Student: The target is coenzyme PQQ synthesis D from Halanaerobiales: MPRKKNLLEMKPRRRENIDWQEDEDGNLTLIIKRNGWIDRIFQKVFKTPKQTTLELDKVGSFVWLECDGNQDLNQIAKKLKKQYPEEAAPVYDRLVTFIGILKNNGLITLK

The starting nanobody, numbered sequentially along its chain, is: QVQLVESGGGLVQAGDSLRLACAASGITFSRYDMGWFRQAPGKEREYIARILKLNGSTYYADSVKGRYTISRDNAKNTAYLQMNSLKPEDTANYYCAAARRTTSRPTESDFDYWGQGTQVTVSS

Structure prediction before any mutation:
């Protein structure tokens, strides 16, 4: 049986339905569009918004851009330590926590 | 006064390589995403590549992926486009562009400044 990857060997990838743009402070705002047919019913019946925004801080913005499906968490952690040695510490714990939040909210896949 | 000046275009044979440069002045270069577009005769301008200011990540259109490499040198205020394995269909006027803000799906309107273009002609 193939060996399960540990979490740090997994490669996060941003989901395609998530757009983002840079705000005036240089941080990213994620734009989450709700386009399923059930979502459209909710938008019609309950007048819920067609999209939700999520503002990221400086460290979160950097991690989001690195979630390209081509780098594992070890590689991303190394880049974080180099770029934000004080703000990102402790790097591995914060990265794993943040990646978990992104995955649990349907913003990324992990493979 | 902001200026983006492309150079390195010319006439080459299919299979050849070319390197384009885009020299920027009048902006704080390190604060801009840099991109390349091209426009073939009779066609709309096509986004082909971008390099981000924040982490240097690169993005490519499918038509050039694997053959083109975008890079930047912030000390020289210059972006580069290395074009390998050129085909006659790559014949176009190539434009560099600069965007102050990063976006996930850039269009022409997201780029604040544009160069004049440099012609690349690939003969068979």
């Amino acid at each position: 049986m193939p060996r399960k990857k540990n979490l740090l060997e997994m490669k996060p990838r941003r989901r395609e339905n998530i757009d983002w743009q840079e705000d005036e402070d240089g941080n990213l705002t994620l734009i989450i569009k709700r386009n399923g047919w059930i979502d459209r019913i909710f938008q019609k019946v309950f007048k819920t918004p067609k999209q939700t925004t999520l503002e990221l801080d400086k460290v979160g913005s950097f991690v989001w851009l690195e979630c390209d499906g081509n780098q594992d968490l070890n590689q991303i952690a190394k880049k974080l330590k180099k770029q934000y040695p004080e703000e990102a510490a402790p790097v591995y714990d914060r990265l794993v926590t943040f990646i978990g939040i992104l995955k649990n909210n349907g913003l990324i896949t992990l493979k | 006064q902001v200026q983006l000046v492309e150079s390195g275009g010319g006439l080459v044979q299919a299979g050849d390589s070319l390197r384009l440069a885009c020299a920027a002045s009048g902006i704080t270069f390190s604060r801009y995403d840099m991109g390349w577009f091209r426009q073939a005769p009779g066609k709309e301008r096509e986004y082909i590549a971008r390099i981000l200011k924040l982490n240097g990540s690169t993005y490519y259109a499918d038509s050039v992926k694997g053959r083109y490499t975008i890079s930047r040198d912030n000390a020289k205020n210059t972006a580069y486009l290395q074009m390998n394995s050129l085909k006659p269909e790559d014949t176009a006027n190539y434009y560099c562009a600069a965007a102050r803000r990063t976006t996930s799906r850039p269009t022409e309107s997201d780029f604040d400044y544009w160069g004049q273009g440099t012609q690349v002609t690939v003969s068979s």

All structures and binding effects here are model predictions, not experimental findings.

What happens with lysine in place of the binder's Arg105?

Tutor: Predicted binding is essentially unchanged. In CDR3, Arg105 forms a salt bridge with the target's Asp19 and a hydrogen bond to the backbone of its Glu16. Lysine keeps the salt bridge and packs against Asp19 but loses the hydrogen bond, suggesting that the charge matters more. The starting design remains the parent sequence.

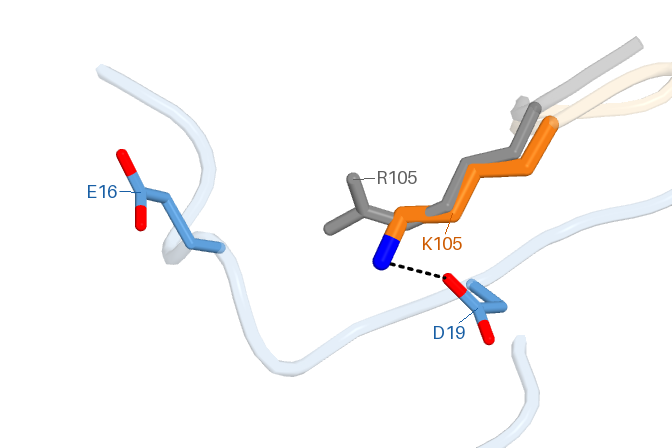
Lysine in place of Arg105 near Glu16 and Asp19, with the old side chain gray, the new one orange and target residues blue. These views use one predicted model apiece and draw its polar contacts as dashes; the text follows the consensus of the predictions, so the two can differ.

Student: What about glycine in place of Ser57, in CDR2?

Tutor: That mutant scores above the parent sequence. Serine only grazes the target's Leu65, and glycine makes no lasting contact, so the contacts don't explain the gain. Glycine may let the loop bend more comfortably. Gly57 is carried forward.

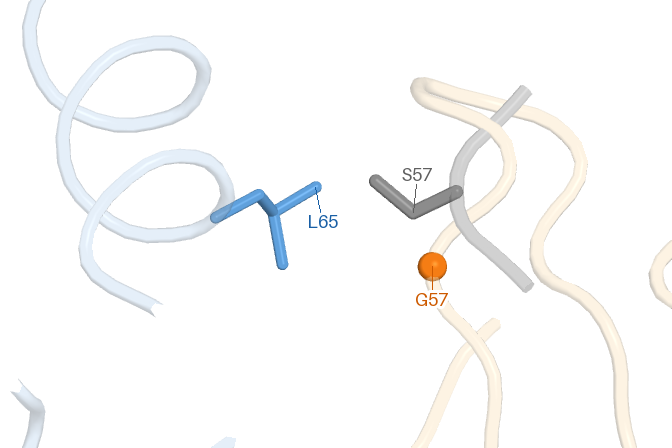
Glycine in place of Ser57, with the target's Leu65.

Student: And aspartate in place of Arg100, together with alanine in place of Ser104?

Tutor: Predicted binding is reduced. Either residue at 100 just brushes the target's Glu22. Ser104, also in CDR3, lies against Asp19 and Trp20 on a target strand. Alanine keeps that packing and the backbone pairing with Trp20, but lacks the hydroxyl that bonds to Asp19 and the Trp20 backbone. That loss could be responsible, as could the added negative charge near an acidic strand. Neither edit is kept.

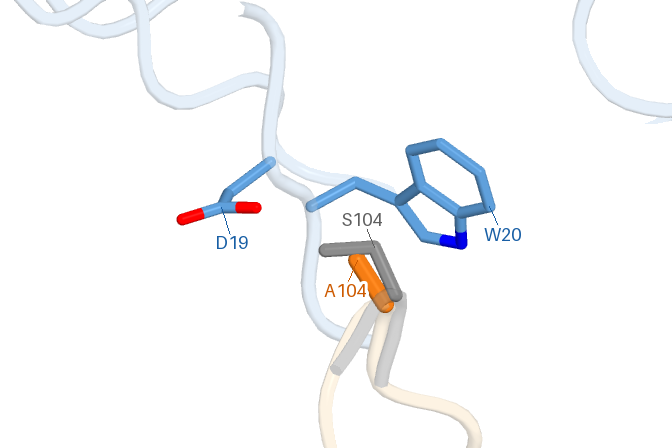
Alanine in place of Ser104, with the target's Asp19 and Trp20.

Student: How does tyrosine in place of Ser104 do on its own?

Tutor: It scores below the parent sequence. Packing and backbone pairing survive, but both of serine's side-chain hydrogen bonds go, as does the salt bridge from the binder's Arg105 to Asp19. The ring probably holds its hydroxyl too far out to substitute. Serine stays.

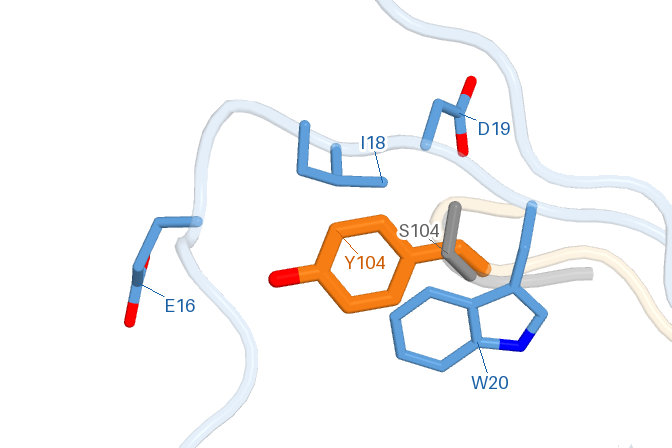
Tyrosine in place of Ser104, with the target's Glu16, Ile18, Asp19 and Trp20.

Student: What does proline in place of Thr102 do?

Tutor: Predicted binding is sharply reduced, and the mutant is dropped. Thr102 in CDR3 hydrogen-bonds to the target's Glu22 through both backbone and side chain. The mutant cannot be placed reliably on the target, so its contacts are unknown. Proline has no backbone NH and restricts the chain's shape, which likely disrupts pairing with the strand.

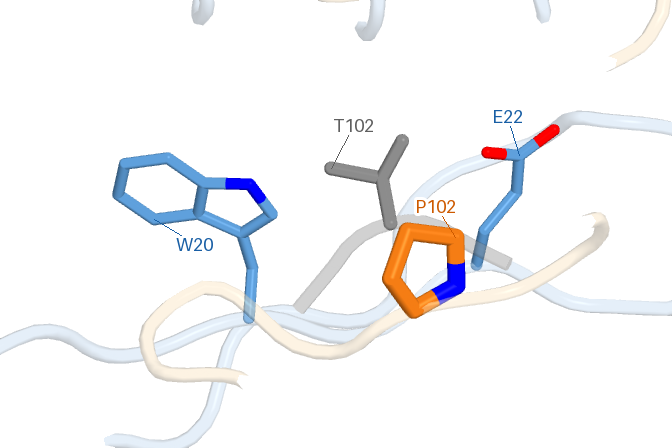
Proline in place of Thr102, with the target's Trp20 and Glu22.

Student: Suppose valine goes in place of both Leu52 and Ser104?

Tutor: The pair scores far below the parent sequence, with no trustworthy binding arrangement. Leu52 in CDR2 normally rests on Leu65 of a target helix, and the shorter valine may reach it poorly. At 104, valine removes the hydroxyl and adds a branch beside the backbone. The two effects can't be separated, and both edits are discarded.

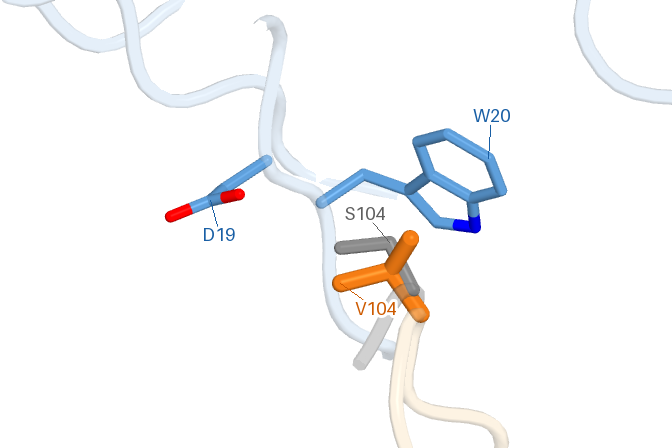
Valine in place of Ser104, with the target's Asp19 and Trp20.

Student: What about tyrosine in place of Asn55?

Tutor: This reduces predicted binding. From CDR2, Asn55 hydrogen-bonds to the helix at Glu66 and the backbone of Leu65. Tyrosine instead packs against the target's Phe62 and Gln83, bonding to the latter. The new contacts apparently don't make up for the small amide's hold on the helix, so Asn55 stays.

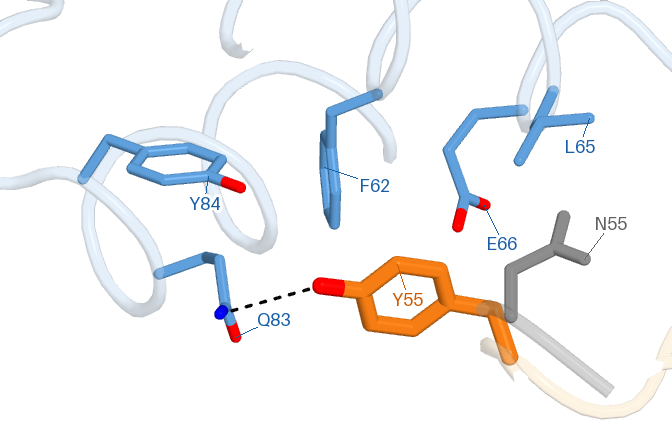
Tyrosine in place of Asn55, with the target's Phe62, Leu65, Glu66, Gln83 and Tyr84.

Student: And tyrosine in place of Gly57?

Tutor: The mutant scores below the parent sequence. Where glycine had no stable contact, tyrosine lies against the target's Leu65 and Glu66 and hydrogen-bonds to Glu66. However, the binder's Asn55 loses its bond to the Leu65 backbone. A side chain here may disturb the loop more than its contacts are worth. Gly57 is retained.

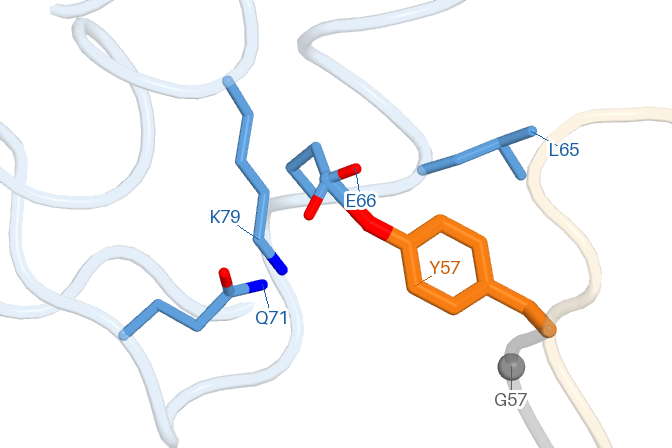
Tyrosine in place of Gly57, with the target's Leu65, Glu66, Gln71 and Lys79.

Student: How about threonine in place of Asp33, in CDR1?

Tutor: Predicted binding is about the same, though the binder shifts position. Asp33 had no persistent contact, whereas threonine hydrogen-bonds to the target's Glu22. The binder's Arg31 gains a salt bridge to Asp25, and its Leu52 and Lys53 pack on Trp20 and Glu22. Meanwhile Leu54 leaves the target's Leu65, and Asn55 loses both helix bonds. Gains and losses seem to cancel, and the parent sequence stands.

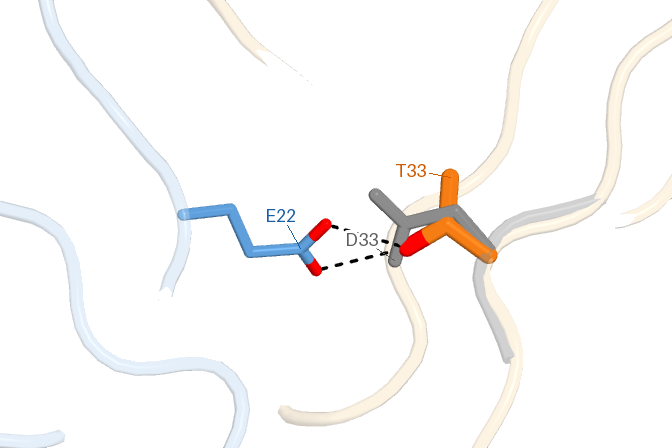
Threonine in place of Asp33 near the target's Glu22, with the old binder laid onto the new pose.

Student: What happens with threonine in place of Ser104?

Tutor: It scores far below the parent sequence and is set aside. Threonine keeps the packing and the bonds to Trp20 but loses the hydrogen bond to Asp19. Elsewhere, the binder's Tyr59 gains a bond to the target's Arg14, while Arg105 comes near the like-charged Lys33 of the target. The extra methyl may misorient the hydroxyl or crowd the strand, though the contacts hardly account for so large a fall.

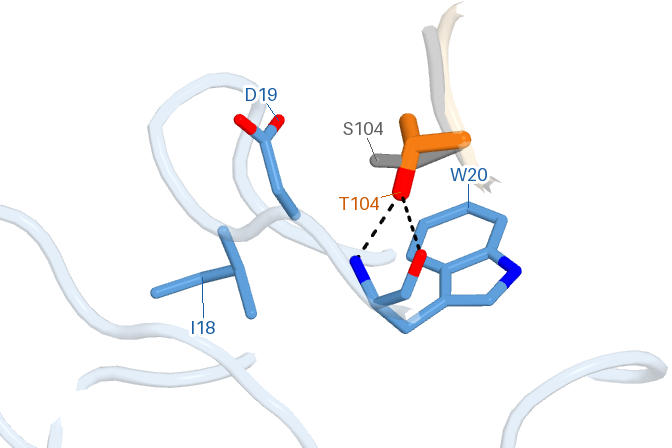
Threonine in place of Ser104, with the target's Ile18, Asp19 and Trp20.

Student: And aspartate in place of Ser104?

Tutor: Predicted binding is reduced. Backbone pairing with Trp20 persists, but serine's side-chain bonds vanish and a negative charge now sits beside the target's Asp19. Every replacement tried here with a readable interface loses the bond to Asp19, which suggests a need for a small, well-aimed donor. Ser104 remains.

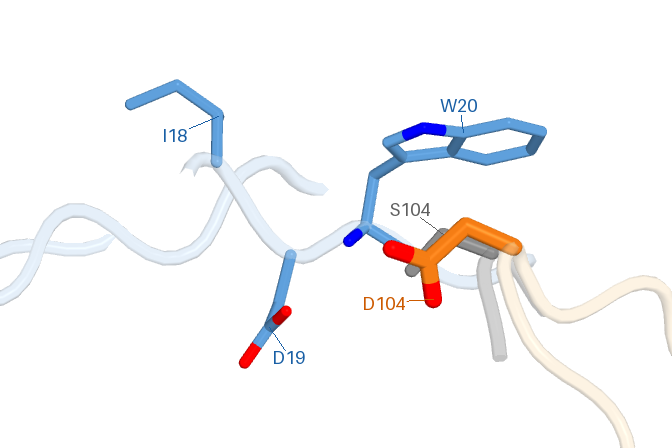
Aspartate in place of Ser104, with the target's Ile18, Asp19 and Trp20.

Student: What about aspartate in place of Asn55?

Tutor: This mutant scores below the parent sequence and isn't kept. Both helix hydrogen bonds disappear, leaving only glancing contact with the target's Glu66, Asp68, Gln71 and Lys79. The binder's Thr102 also loses its side-chain bond to Glu22. Aspartate resembles asparagine in shape, but it lacks the amide donor and is probably repelled by Glu66.

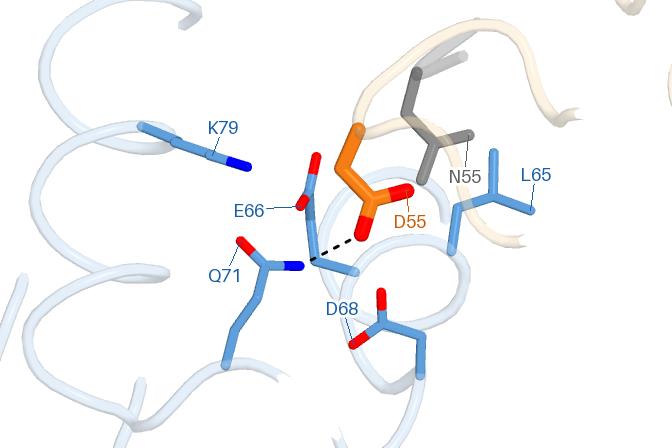
Aspartate in place of Asn55, with the target's Leu65, Glu66, Asp68, Gln71 and Lys79.

Student: How does lysine in place of Leu54 fare, along with glycine in place of Thr102?

Tutor: Together they improve predicted binding. Lys54 in CDR2 keeps leucine's contact with the target's Leu65, adds packing on Glu22 and hydrogen-bonds to the Gly26 backbone. Its long chain and charged tip plausibly suit this meeting of hydrophobic and acidic surfaces. Gly102 gives up threonine's side-chain bond to Glu22 but keeps the backbone bonds. The binder's Leu52 and Arg101 gain packing on Trp20 and Asp23, while Arg105 loses its Glu16 bond. Neither edit can be credited alone, and both enter the parent sequence.

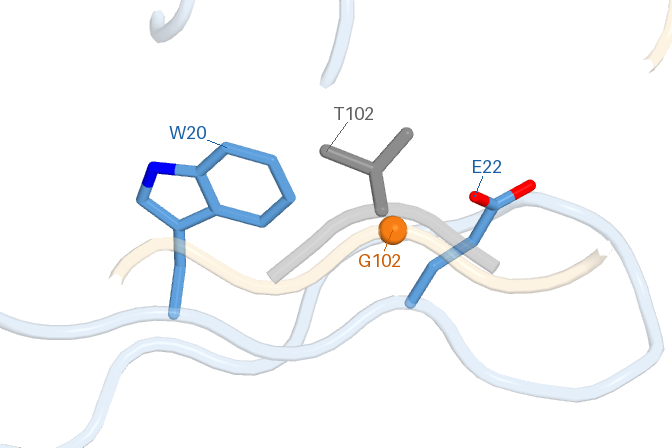
Glycine in place of Thr102, with the target's Trp20 and Glu22.

Student: And histidine in place of Tyr59, in CDR2?

Tutor: It scores above the parent sequence and is carried forward. Tyrosine only skims the target's Arg14 and Trp20, and histidine has no consistent contact. The benefit may be indirect, since the binder's Arg101 now packs on Glu22 and Arg105 recovers its bond to the Glu16 backbone.

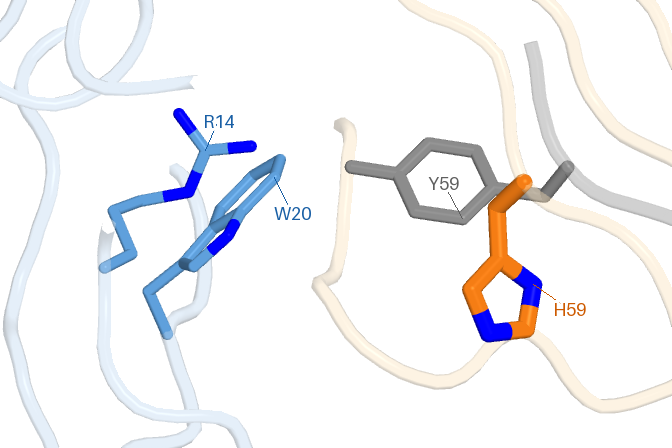
Histidine in place of Tyr59, with the target's Arg14 and Trp20.

Student: What about leucine in place of Gly102, with aspartate in place of Arg105?

Tutor: Predicted binding is greatly reduced, and no dependable complex emerges. Gly102 paired with the target's Glu22, while Arg105 held Asp19 and Glu16. Aspartate would turn the salt bridge into repulsion, and leucine might crowd the strand, but either or both could be the cause. Neither is adopted.

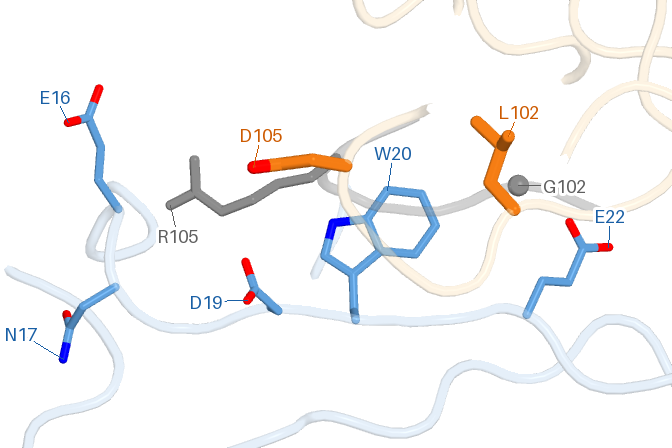
Aspartate in place of Arg105 and leucine in place of Gly102, laid onto the earlier design's pose, with the target's Glu16, Asn17, Asp19, Trp20 and Glu22.

Student: And tyrosine in place of Lys54?

Tutor: The mutant scores below the parent sequence, so lysine stays. Tyrosine still packs on the target's Leu65 but loses the Glu22 contact and the bond to Gly26. This supports the idea that a flexible, positive side chain serves both surfaces better than a rigid ring.

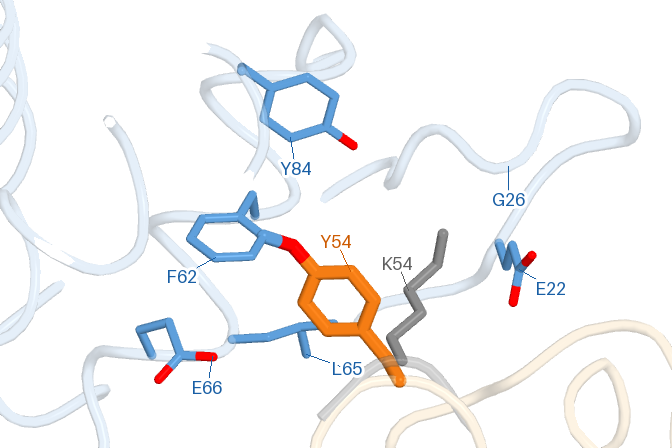
Tyrosine in place of Lys54, with the target's Glu22, Gly26, Phe62, Leu65, Glu66 and Tyr84.

Student: Which design comes out best overall?

Tutor: The one carrying Lys54, Gly57, His59 and Gly102. It scores far above the start, and its interface is predicted with confidence. Its sequence is: QVQLVESGGGLVQAGDSLRLACAASGITFSRYDMGWFRQAPGKEREYIARILKKNGGTHYADSVKGRYTISRDNAKNTAYLQMNSLKPEDTANYYCAAARRGTSRPTESDFDYWGQGTQVTVSS

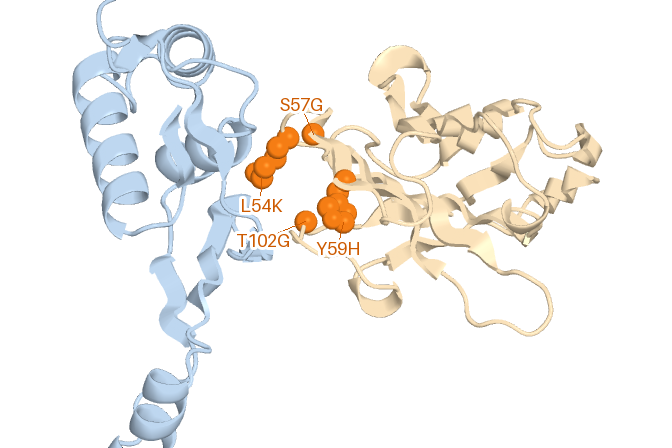
The whole final complex, with the target pale blue, the binder pale orange and side chains that differ from the start as orange spheres.

Student: So what does this target want from a binder?

Tutor: The predictions favor a CDR3 that pairs with the acidic strand from Asp19 to Asp23. The binder's Gly102, Thr103 and Ser104 hydrogen-bond to Glu22 and Trp20, while Arg101 lies along Glu22 to Glu24. Position 102 appears to need a free backbone NH, 104 favors serine over everything tried, and 105 suits arginine or lysine facing Asp19.

In CDR2, they favor a design with Leu52 against the target's Trp20 and Leu65, Lys53 forming a salt bridge with Glu22, Lys54 spanning strand and helix, and Asn55 donating hydrogen bonds to the helix. Glycine at 57 and histidine at 59 help without steady contacts of their own.

The predictions argue against proline at 102, branching or bulk at 104, tyrosine at 54, 55 or 57, and negative charge facing the target's Asp19 or Glu66. New contacts tend not to pay when they displace existing hydrogen bonds to the strand or helix.